# Substitutions in a nanobody designed against a YkgJ family protein

The target was the YkgJ family cysteine cluster protein from Archaeoglobus fulgidus.

Target sequence: MSVNCFDGSSFCGKCCYETEMPLTEEDIARIEALGYSRSDFTVKDGEIVRLRNVNGKCFFLDSENRCRIYQHRPEGCRIYPAVFDGRDVIADRFCPKWREVNVENVRKSLLKLIERIYGKEFFEKQS

Starting nanobody, numbered sequentially along the chain: DVQLVESGGGLVQPGGSLRLSCAASESIIRIGKLAWYRQGPGEQRELVAVIYRSGITDYADSVKGRFTISRDNAKNMVYLLMSNLRPEDTAVYYCNRNLFGPWGQGTQVTVSS

Modelled complex:
């Protein structure tokens, strides 16, 4: 887990508004094991499966900015705000807690996740 | 694959203005929120502005009041109007929809006398 979205009294939820978070099949299976139907929380975007938004926010984000499945979030949600900018792993300053992420601790996991989602050719196109 | 192509960069004097464009290969209504980022020499990429499908916007403190993000859904365009430019705004500017997805080539903005 790169950062904790709970500040002791409330959840941030900022990156969950109009999320673009891609999912692995492992993510989907894990969430289905909690009792959710795939069609309720996924949307296809070409060859990519992503989290579904409802009324402009992630299906799992409630009215108090709590993620209903926080302990079981997709791998990308657990790694964020670490992102790949086409050259390097960096912290996305869109997240208010961007300074708290140790990108070196998650670098391998992030690059492997991106490869699983987009394939090895992704890195060739970005360099 | 959705393609986002940045354009409109160039050389401009301090205090000048420039409008960047982000052209999408698909409907930006379907794409949802879009953001401008920038990366200065030797620096990490940072958020500049975001515009949601609803039209709601947000800005980095460093550009608030000087930059305006907008979208034209009919033309599949997102714009960044930059005013009162300063040397520290010099960077490659990128338009992006996806936190983990591909980034474009960007467009260079150079602010110098």
């Amino acid at each position: 887990m790169s950062v904790n979205c709970f500040d002791g009294s409330s959840f941030c939820g900022k990156c969950c508004y109009e999320t673009e978070m891609p999912l692995t099949e492992e993510d989907i299976a894990r969430i289905e094991a909690l009792g959710y139907s795939r069609s309720d929380f996924t949307v296809k975007d070409g060859e990519i499966v992503r989290l579904r938004n409802v009324n402009g926010k992630c299906f799992f984000l409630d009215s108090e900015n709590r993620c209903r499945i926080y302990q079981h979030r997709p791998e990308g949600c657990r790694i964020y705000p670490a992102v790949f900018d086409g050259r390097d792993v960096i912290a996305d300053r869109f997240c208010p807690k961007w300074r708290e992420v140790n990108v070196e601790n998650v670098r391998k996991s992030l690059l492997k996740l991106i490869e699983r989602i987009y394939g090895k050719e992704f890195f060739e196109k970005q360099s | 694959d959705v393609q986002l192509v940045e354009s409109g960069g160039g050389l401009v004097q301090p205090g000048g203005s420039l409008r960047l464009s982000c052209a999408a290969s698909e409907s930006i209504i379907r794409i949802g929120k879009l953001a401008w980022y920038r990366q200065g020499p030797g620096e990490q990429r940072e958020l500049v502005a975001v515009i949601y499908r609803s039209g709601i916007t947000d800005y980095a403190d460093s550009v608030k009041g000087r930059f305006t993000i907008s979208r034209d859904n009919a033309k599949n365009m997102v714009y960044l109007l930059m005013s009162n430019l300063r040397p520290e705004d010099t960077a490659v500017y990128y338009c992006n929809r996806n936190l983990f997805g591909p980034w474009g080539q960007g467009t260079q903005v150079t602010v110098s006398s």

All structures and binding effects described here are computed estimates, and none has been tested experimentally.

## D58P

Once D58P was made, the predicted interaction with the target was undermined. In the binder's CDR2, D58 had formed a salt bridge with target K14. Proline removes that charge and restricts the backbone, and either could have mattered. The variant could not be placed reliably on the target, so it was discarded.

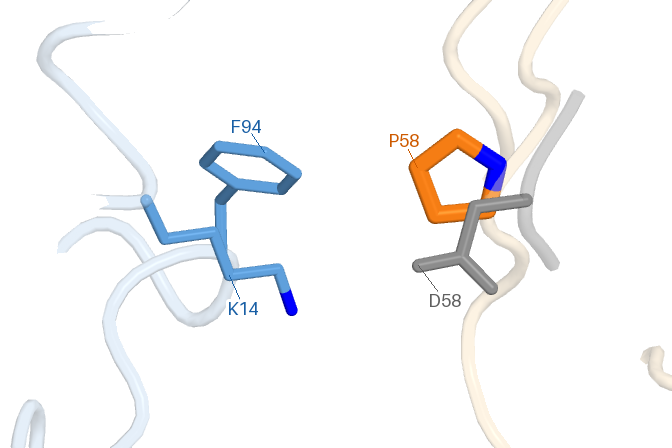
D58P near target K14 and F94, with the old side chain gray, the new one orange and target residues blue. In every panel, a dashed line is a polar contact in that particular model; a bond that most other predictions lack is treated as absent in the text.

## P102H

For binding to the target, P102H was predicted to be neutral. The CDR3 proline had rested against target Y118 and F122, whereas histidine only grazed target K125 and Q126. Nearby binder contacts shifted, with gains and losses that may have cancelled. The parent sequence was kept.

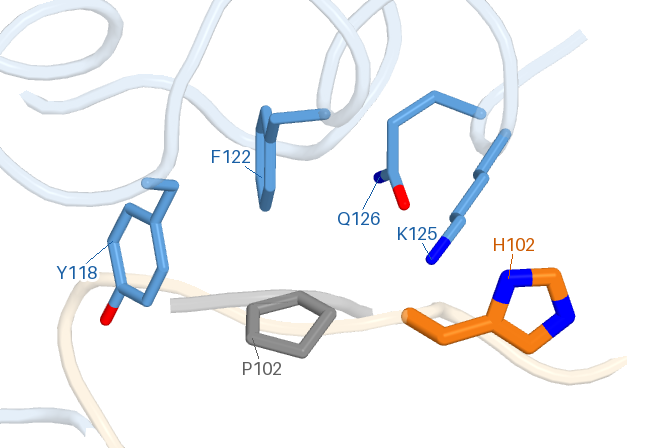
P102H with target Y118, F122, K125 and Q126.

## F100Q

Judged against the parent sequence, the F100Q variant's modelled hold on the target was looser. F100, in CDR3, had filled a largely nonpolar pocket formed by target M21, P22, G76, V83 and L110. No dependable pose emerged, but a polar amide would probably be a poor replacement in such surroundings.

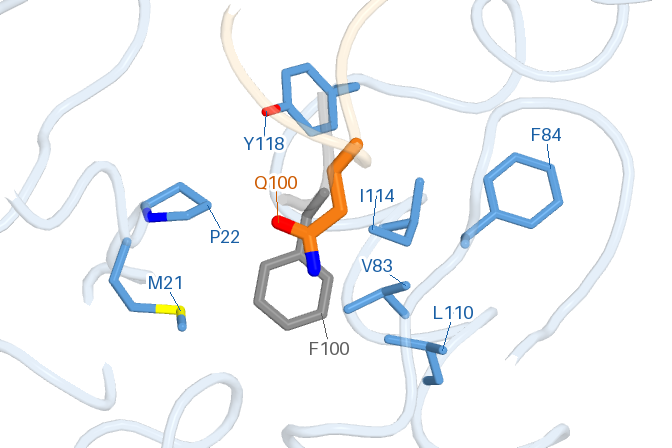
F100Q with target M21, P22, V83 and L110.

## F100Y

For this binder, F100Y was predicted to hinder binding. Tyrosine keeps the ring that had occupied the pocket but adds a hydroxyl, which needs both room and a hydrogen-bond partner. The pocket may have offered neither, though the variant's position was too uncertain to tell. F100 stayed.

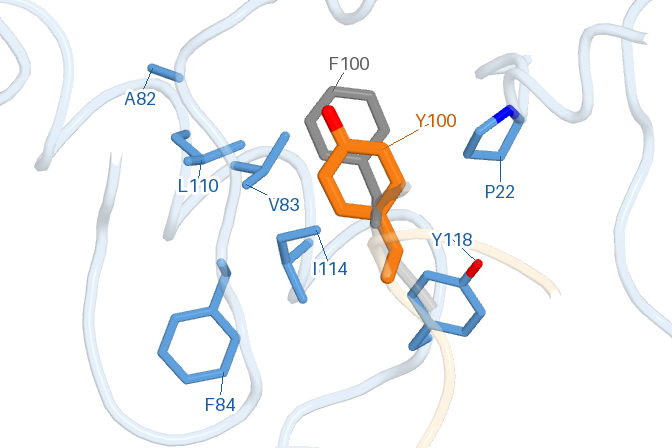
F100Y with target P22, V83, L110 and I114.

## K33G

With K33G in place, the computed interaction was weakened. K33, in CDR1, had hydrogen-bonded to the backbone of target Y17, lain against target E18 and bonded to it through its own backbone. Glycine removes the side chain and adds flexibility, which plausibly loosened this anchor. The model found no settled arrangement, and lysine was retained.

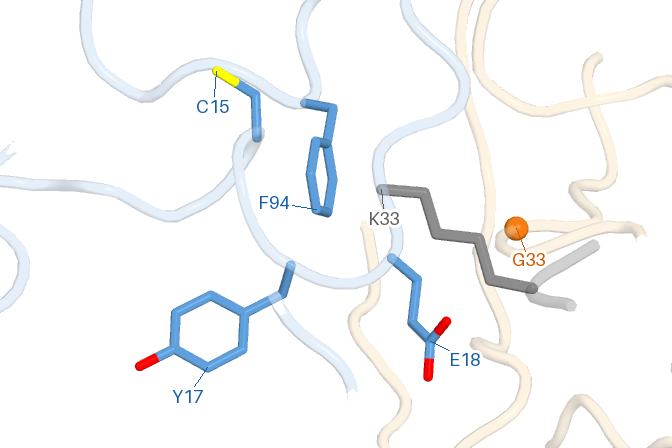
K33G with target C15, Y17, E18 and F94.

## R53P

R53P was expected to be strongly detrimental to binding. The backbone of R53, in CDR2, had hydrogen-bonded to target E18. Proline has no backbone NH to donate and can distort a loop, so it is risky wherever the main chain makes the contact. That explanation remained an inference, since the rejected variant had no reliable pose.

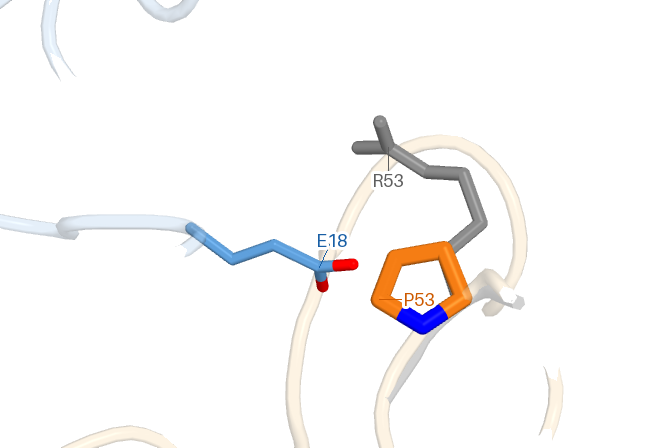
R53P near target E18, with the variant laid onto the earlier design's pose.

## V50I+Y52H+F100L

Compared with the parent sequence, V50I+Y52H+F100L had a looser predicted hold. In CDR2, V50 had contacted target F94 and Y52 had lain against target Y17 and E18, while F100 filled its pocket. Each substitution reshaped a packing residue, but the bound position was unresolved and none could be blamed individually. All were dropped.

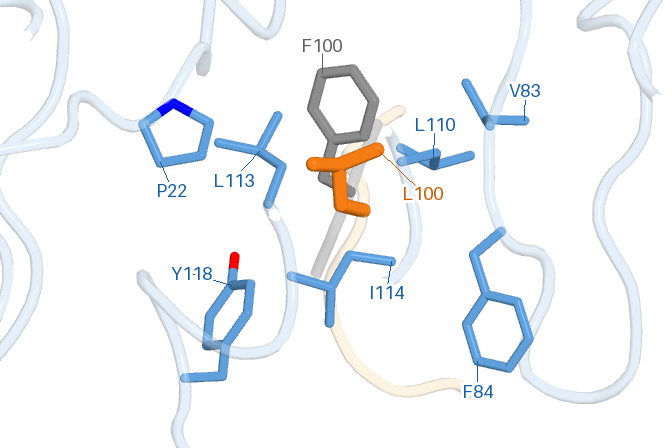
F100L with target P22, V83, L110, L113 and I114.

## D58Q

D58Q was predicted to hinder binding severely. Glutamine can hydrogen-bond but cannot form the salt bridge that the binder's D58 had made with target K14. Although the new contacts could not be determined, the losses with both proline and glutamine suggested that negative charge mattered here. D58 stayed.

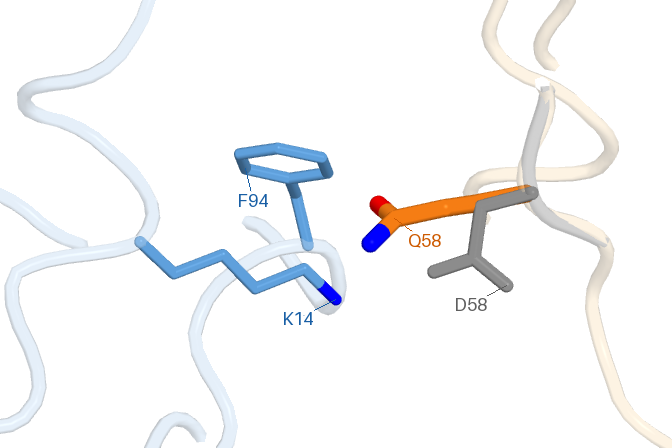
D58Q near target K14 and F94, with the variant laid onto the earlier design's pose.

## V50T

Once V50T was introduced, the modelled interaction was undermined. Threonine resembles valine in shape but replaces a methyl with a hydroxyl. Because the binder's V50 had sat against target F94, the likely cost was polarity at a hydrophobic contact. No trustworthy pose was available to confirm this, and valine remained.

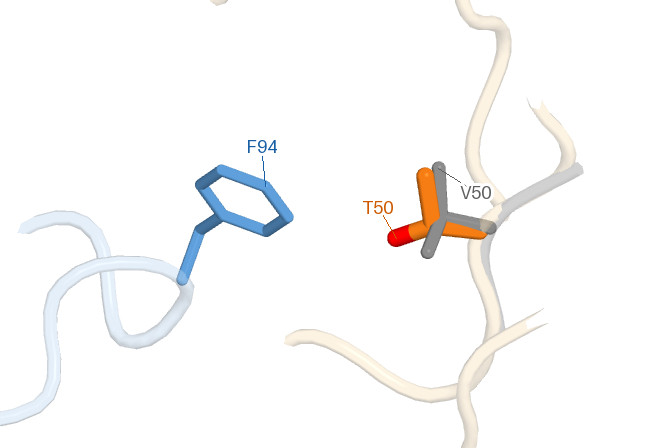
V50T beside target F94.

## L99D

For predicted binding, L99D was highly detrimental. L99, in CDR3, had packed against target Y80. Aspartate gives up that nonpolar surface and would bring a negative charge near target E20 and D92, a plausible source of repulsion. The variant could not be positioned with confidence and was set aside.

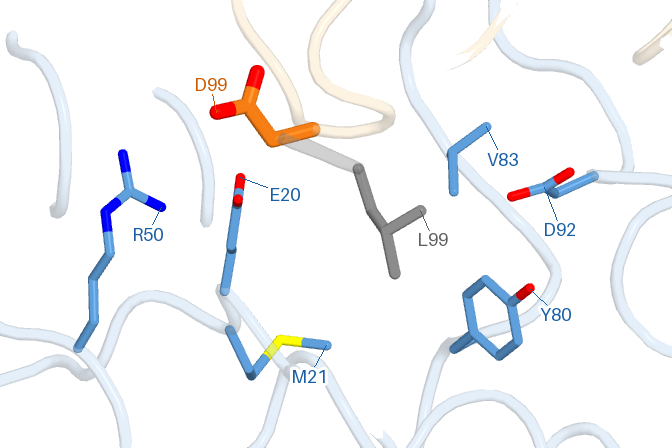
L99D with target E20, M21, Y80 and D92.

## I31M+F100I+P102H

Judged against the parent sequence, the I31M+F100I+P102H variant's computed hold was firmer. I100 kept contact with target M21, P22 and L110 and, in place of G76 and V83, reached the target's helical L113 and I114. H102 lay against target Y118 and F122 as proline had, and M31 in CDR1, like isoleucine, only brushed target E20. Elsewhere, binder G32 gained a backbone hydrogen bond to target E20 and binder L99 packed against it, while D58 lost its salt bridge.

A branched aliphatic side chain may have suited the pocket, but F100I was never tested alone and could not be given the credit. This variant became the parent sequence.

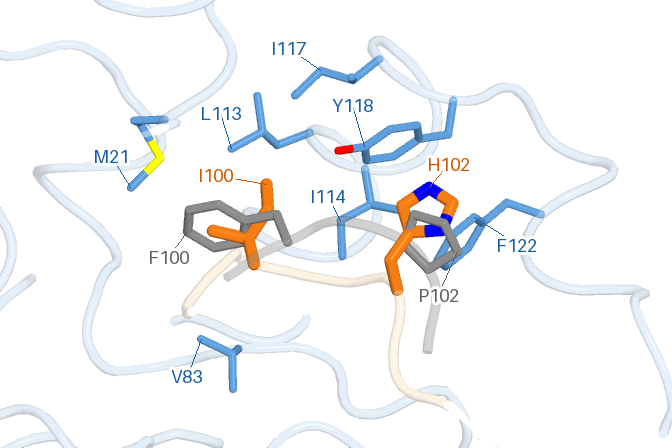
F100I and P102H with target M21, L113, I114, Y118 and F122.

## D58E

For this binder, D58E was predicted to help binding. D58 had no lasting target contact in the new parent sequence, and E58 restored the salt bridge with target K14. Glutamate keeps the charge that proline and glutamine lacked, and its extra methylene probably supplied the necessary reach. E58 was carried forward.

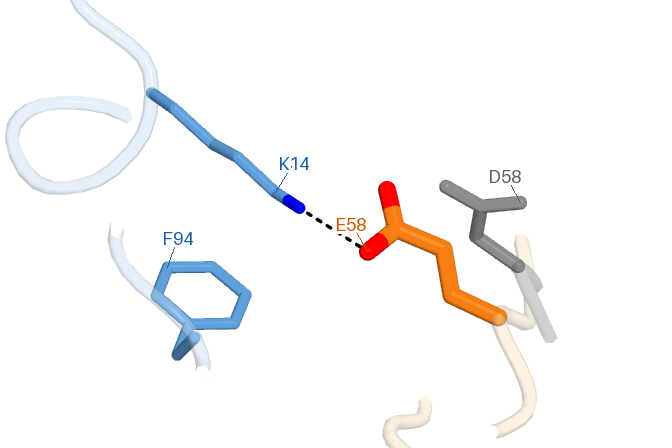
D58E with target K14 and F94.

## Y52M

Once Y52M was made, the predicted interaction was weakened. Methionine contacted target E18 and F94, just as tyrosine had in this parent sequence. Despite gains elsewhere, including a salt bridge from binder E46 to target R93, binder K33 lost its backbone hydrogen bond to target E18. The flat, rigid ring may have supported this region better than a flexible chain, and it was kept.

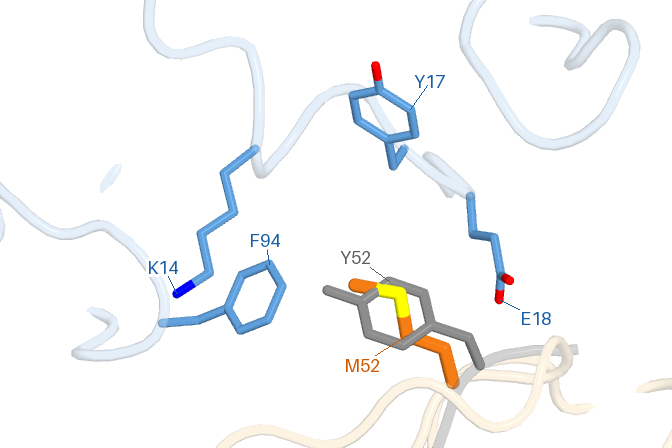
Y52M with target K14, Y17, E18 and F94.

## M31Y

For binding to the target, M31Y was computed to be detrimental. Both side chains merely skimmed target E20, and the only other change was added packing of binder H102 against target Y118. The contacts did not explain the loss. M31 stayed.

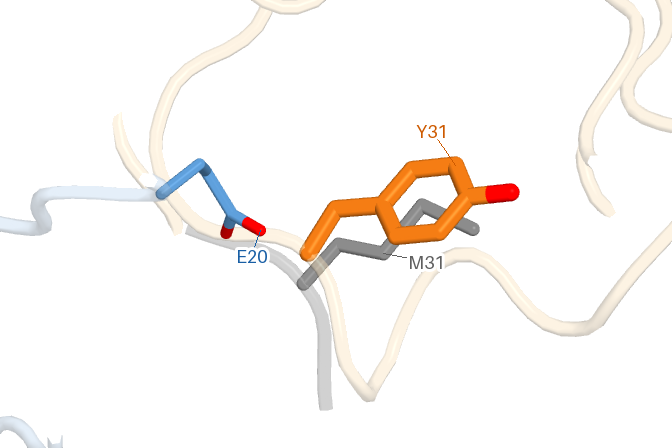
M31Y near target E20.

## M31G+L99Y+G101Q

Relative to the parent sequence, M31G+L99Y+G101Q gave a modelled hold that was neither firmer nor looser. L99 had contacted target V83 and D92. Y99 instead hydrogen-bonded to target T19 and the C15 backbone, and packed against target T19, E20, M21 and Y80. Positions 31 and 101, the latter in CDR3, stayed at the fringe of the interface. The richer contacts brought no net gain, perhaps because the substitutions offset one another, and none was adopted.

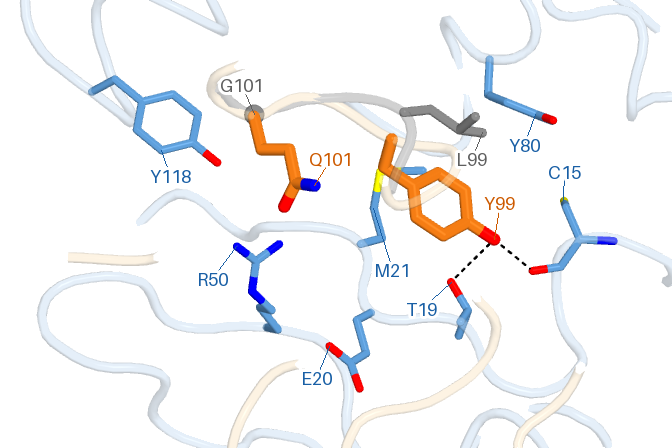
L99Y and G101Q with target C15, T19, E20, M21, Y80 and Y118.

## Y52L

Y52L was predicted to hinder binding greatly. Leucine still touched target E18 but lost tyrosine's contact with target F94. Binder G32 and K33 also lost their backbone hydrogen bonds to target E20 and E18, respectively, although new polar contacts appeared elsewhere. As with methionine, removing the ring seemed to unsettle neighboring CDR1. Y52 was retained.

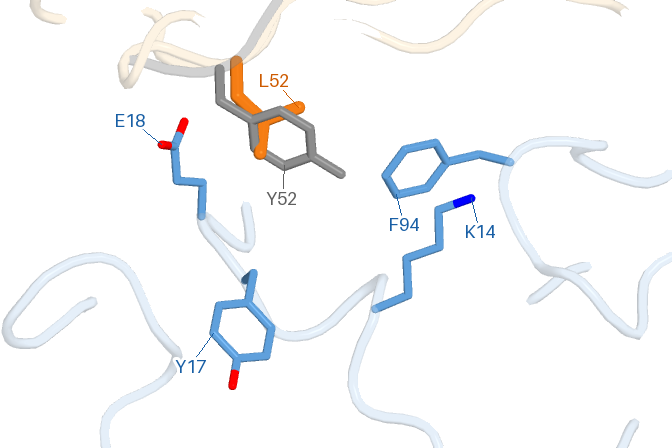
Y52L with target K14, Y17, E18 and F94.

## R97Y+G101W+H102V

Once R97Y+G101W+H102V was introduced into CDR3, the computed interaction was badly undermined. R97 had formed salt bridges with target E20 and D45, despite lying near the like-charged target R50, and H102 had contacted target F122 and Q126. Neither Y97 nor V102 made a steady contact. W101 packed against target P22, I114 and Y118, while binder I100 lost touch with P22. Losing the salt bridges was a plausible cause, but crowding by tryptophan or the loss of histidine could also have contributed. The parent sequence stood.

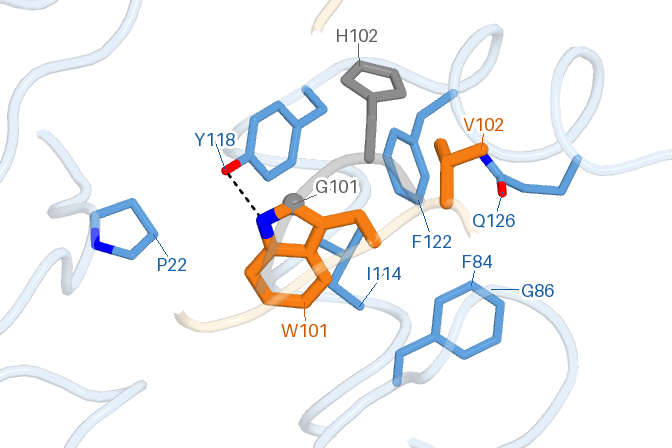
G101W and H102V with target P22, I114, Y118, F122 and Q126.

## G101I

For binding to the target, G101I was predicted to be highly beneficial. Glycine had scarcely reached the target's helical surface, whereas isoleucine packed against its I114, Y118 and F122. Binder I100 also gained packing against target M21 and a main-chain hydrogen bond with target F84, and binder H102 met target V83.

Isoleucine probably filled an empty hydrophobic space while steadying the loop. Glutamine and tryptophan may have been too polar and too bulky, though both were tested only in combinations. G101I joined the parent sequence.

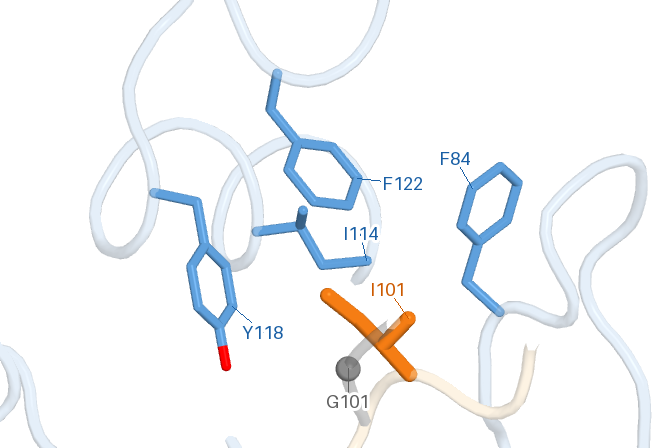
G101I with target F84, I114, Y118 and F122, with the old binder laid onto the new pose.

## Y52L revisited

Judged against the updated parent sequence, the Y52L variant's predicted hold was far looser. Both side chains contacted target E18. Binder L99 shifted from target E20 to M21 and Y80, and binder N98 gained a hydrogen bond to target Y118. These changes did not account for so large a loss, but the preference for tyrosine held in both backgrounds, and it was kept.

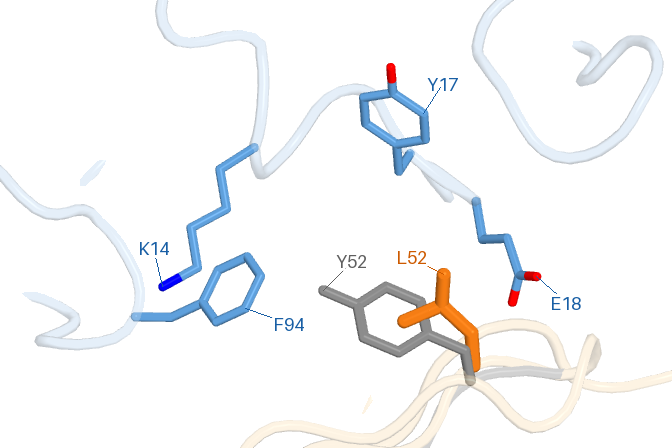
Y52L in the updated parent sequence, with target K14, Y17, E18 and F94.

## The resulting design and the target's preferences

The best design carried I31M+D58E+F100I+G101I+P102H. It was predicted to bind far better than the starting nanobody, with a confidently modelled interface.

Final sequence: DVQLVESGGGLVQPGGSLRLSCAASESIIRMGKLAWYRQGPGEQRELVAVIYRSGITEYADSVKGRFTISRDNAKNMVYLLMSNLRPEDTAVYYCNRNLIIHWGQGTQVTVSS

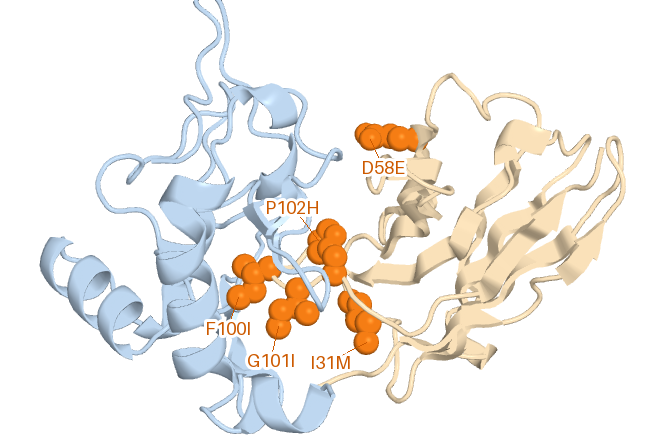
The whole final complex, with the target pale blue, the binder pale orange and side chains that differ from the start as orange spheres.

The predictions favored branched hydrophobic side chains in CDR3. Binder I100 sat against target M21, P22, L113 and I114, and binder I101 covered target I114, Y118 and F122, with the backbone at 100 and 102 bonded to target F84. The evidence was clearest for I101, which was tested alone.

Around this core, the models favored an acid at binder position 58 long enough to reach target K14, and nonpolar valine at 50 against target F94. They also favored keeping binder K33, Y52 and R53 along the target loop around E18. Binder R97 paired with target E20 and D45, although its value was never isolated, and the case for M31 and H102 individually remained uncertain.

The predictions disfavored polar groups at binder positions 50 and 100, an acid at 99, an uncharged residue at 58, glycine at 33, proline at 53, tyrosine at 31, and aliphatic replacements for Y52.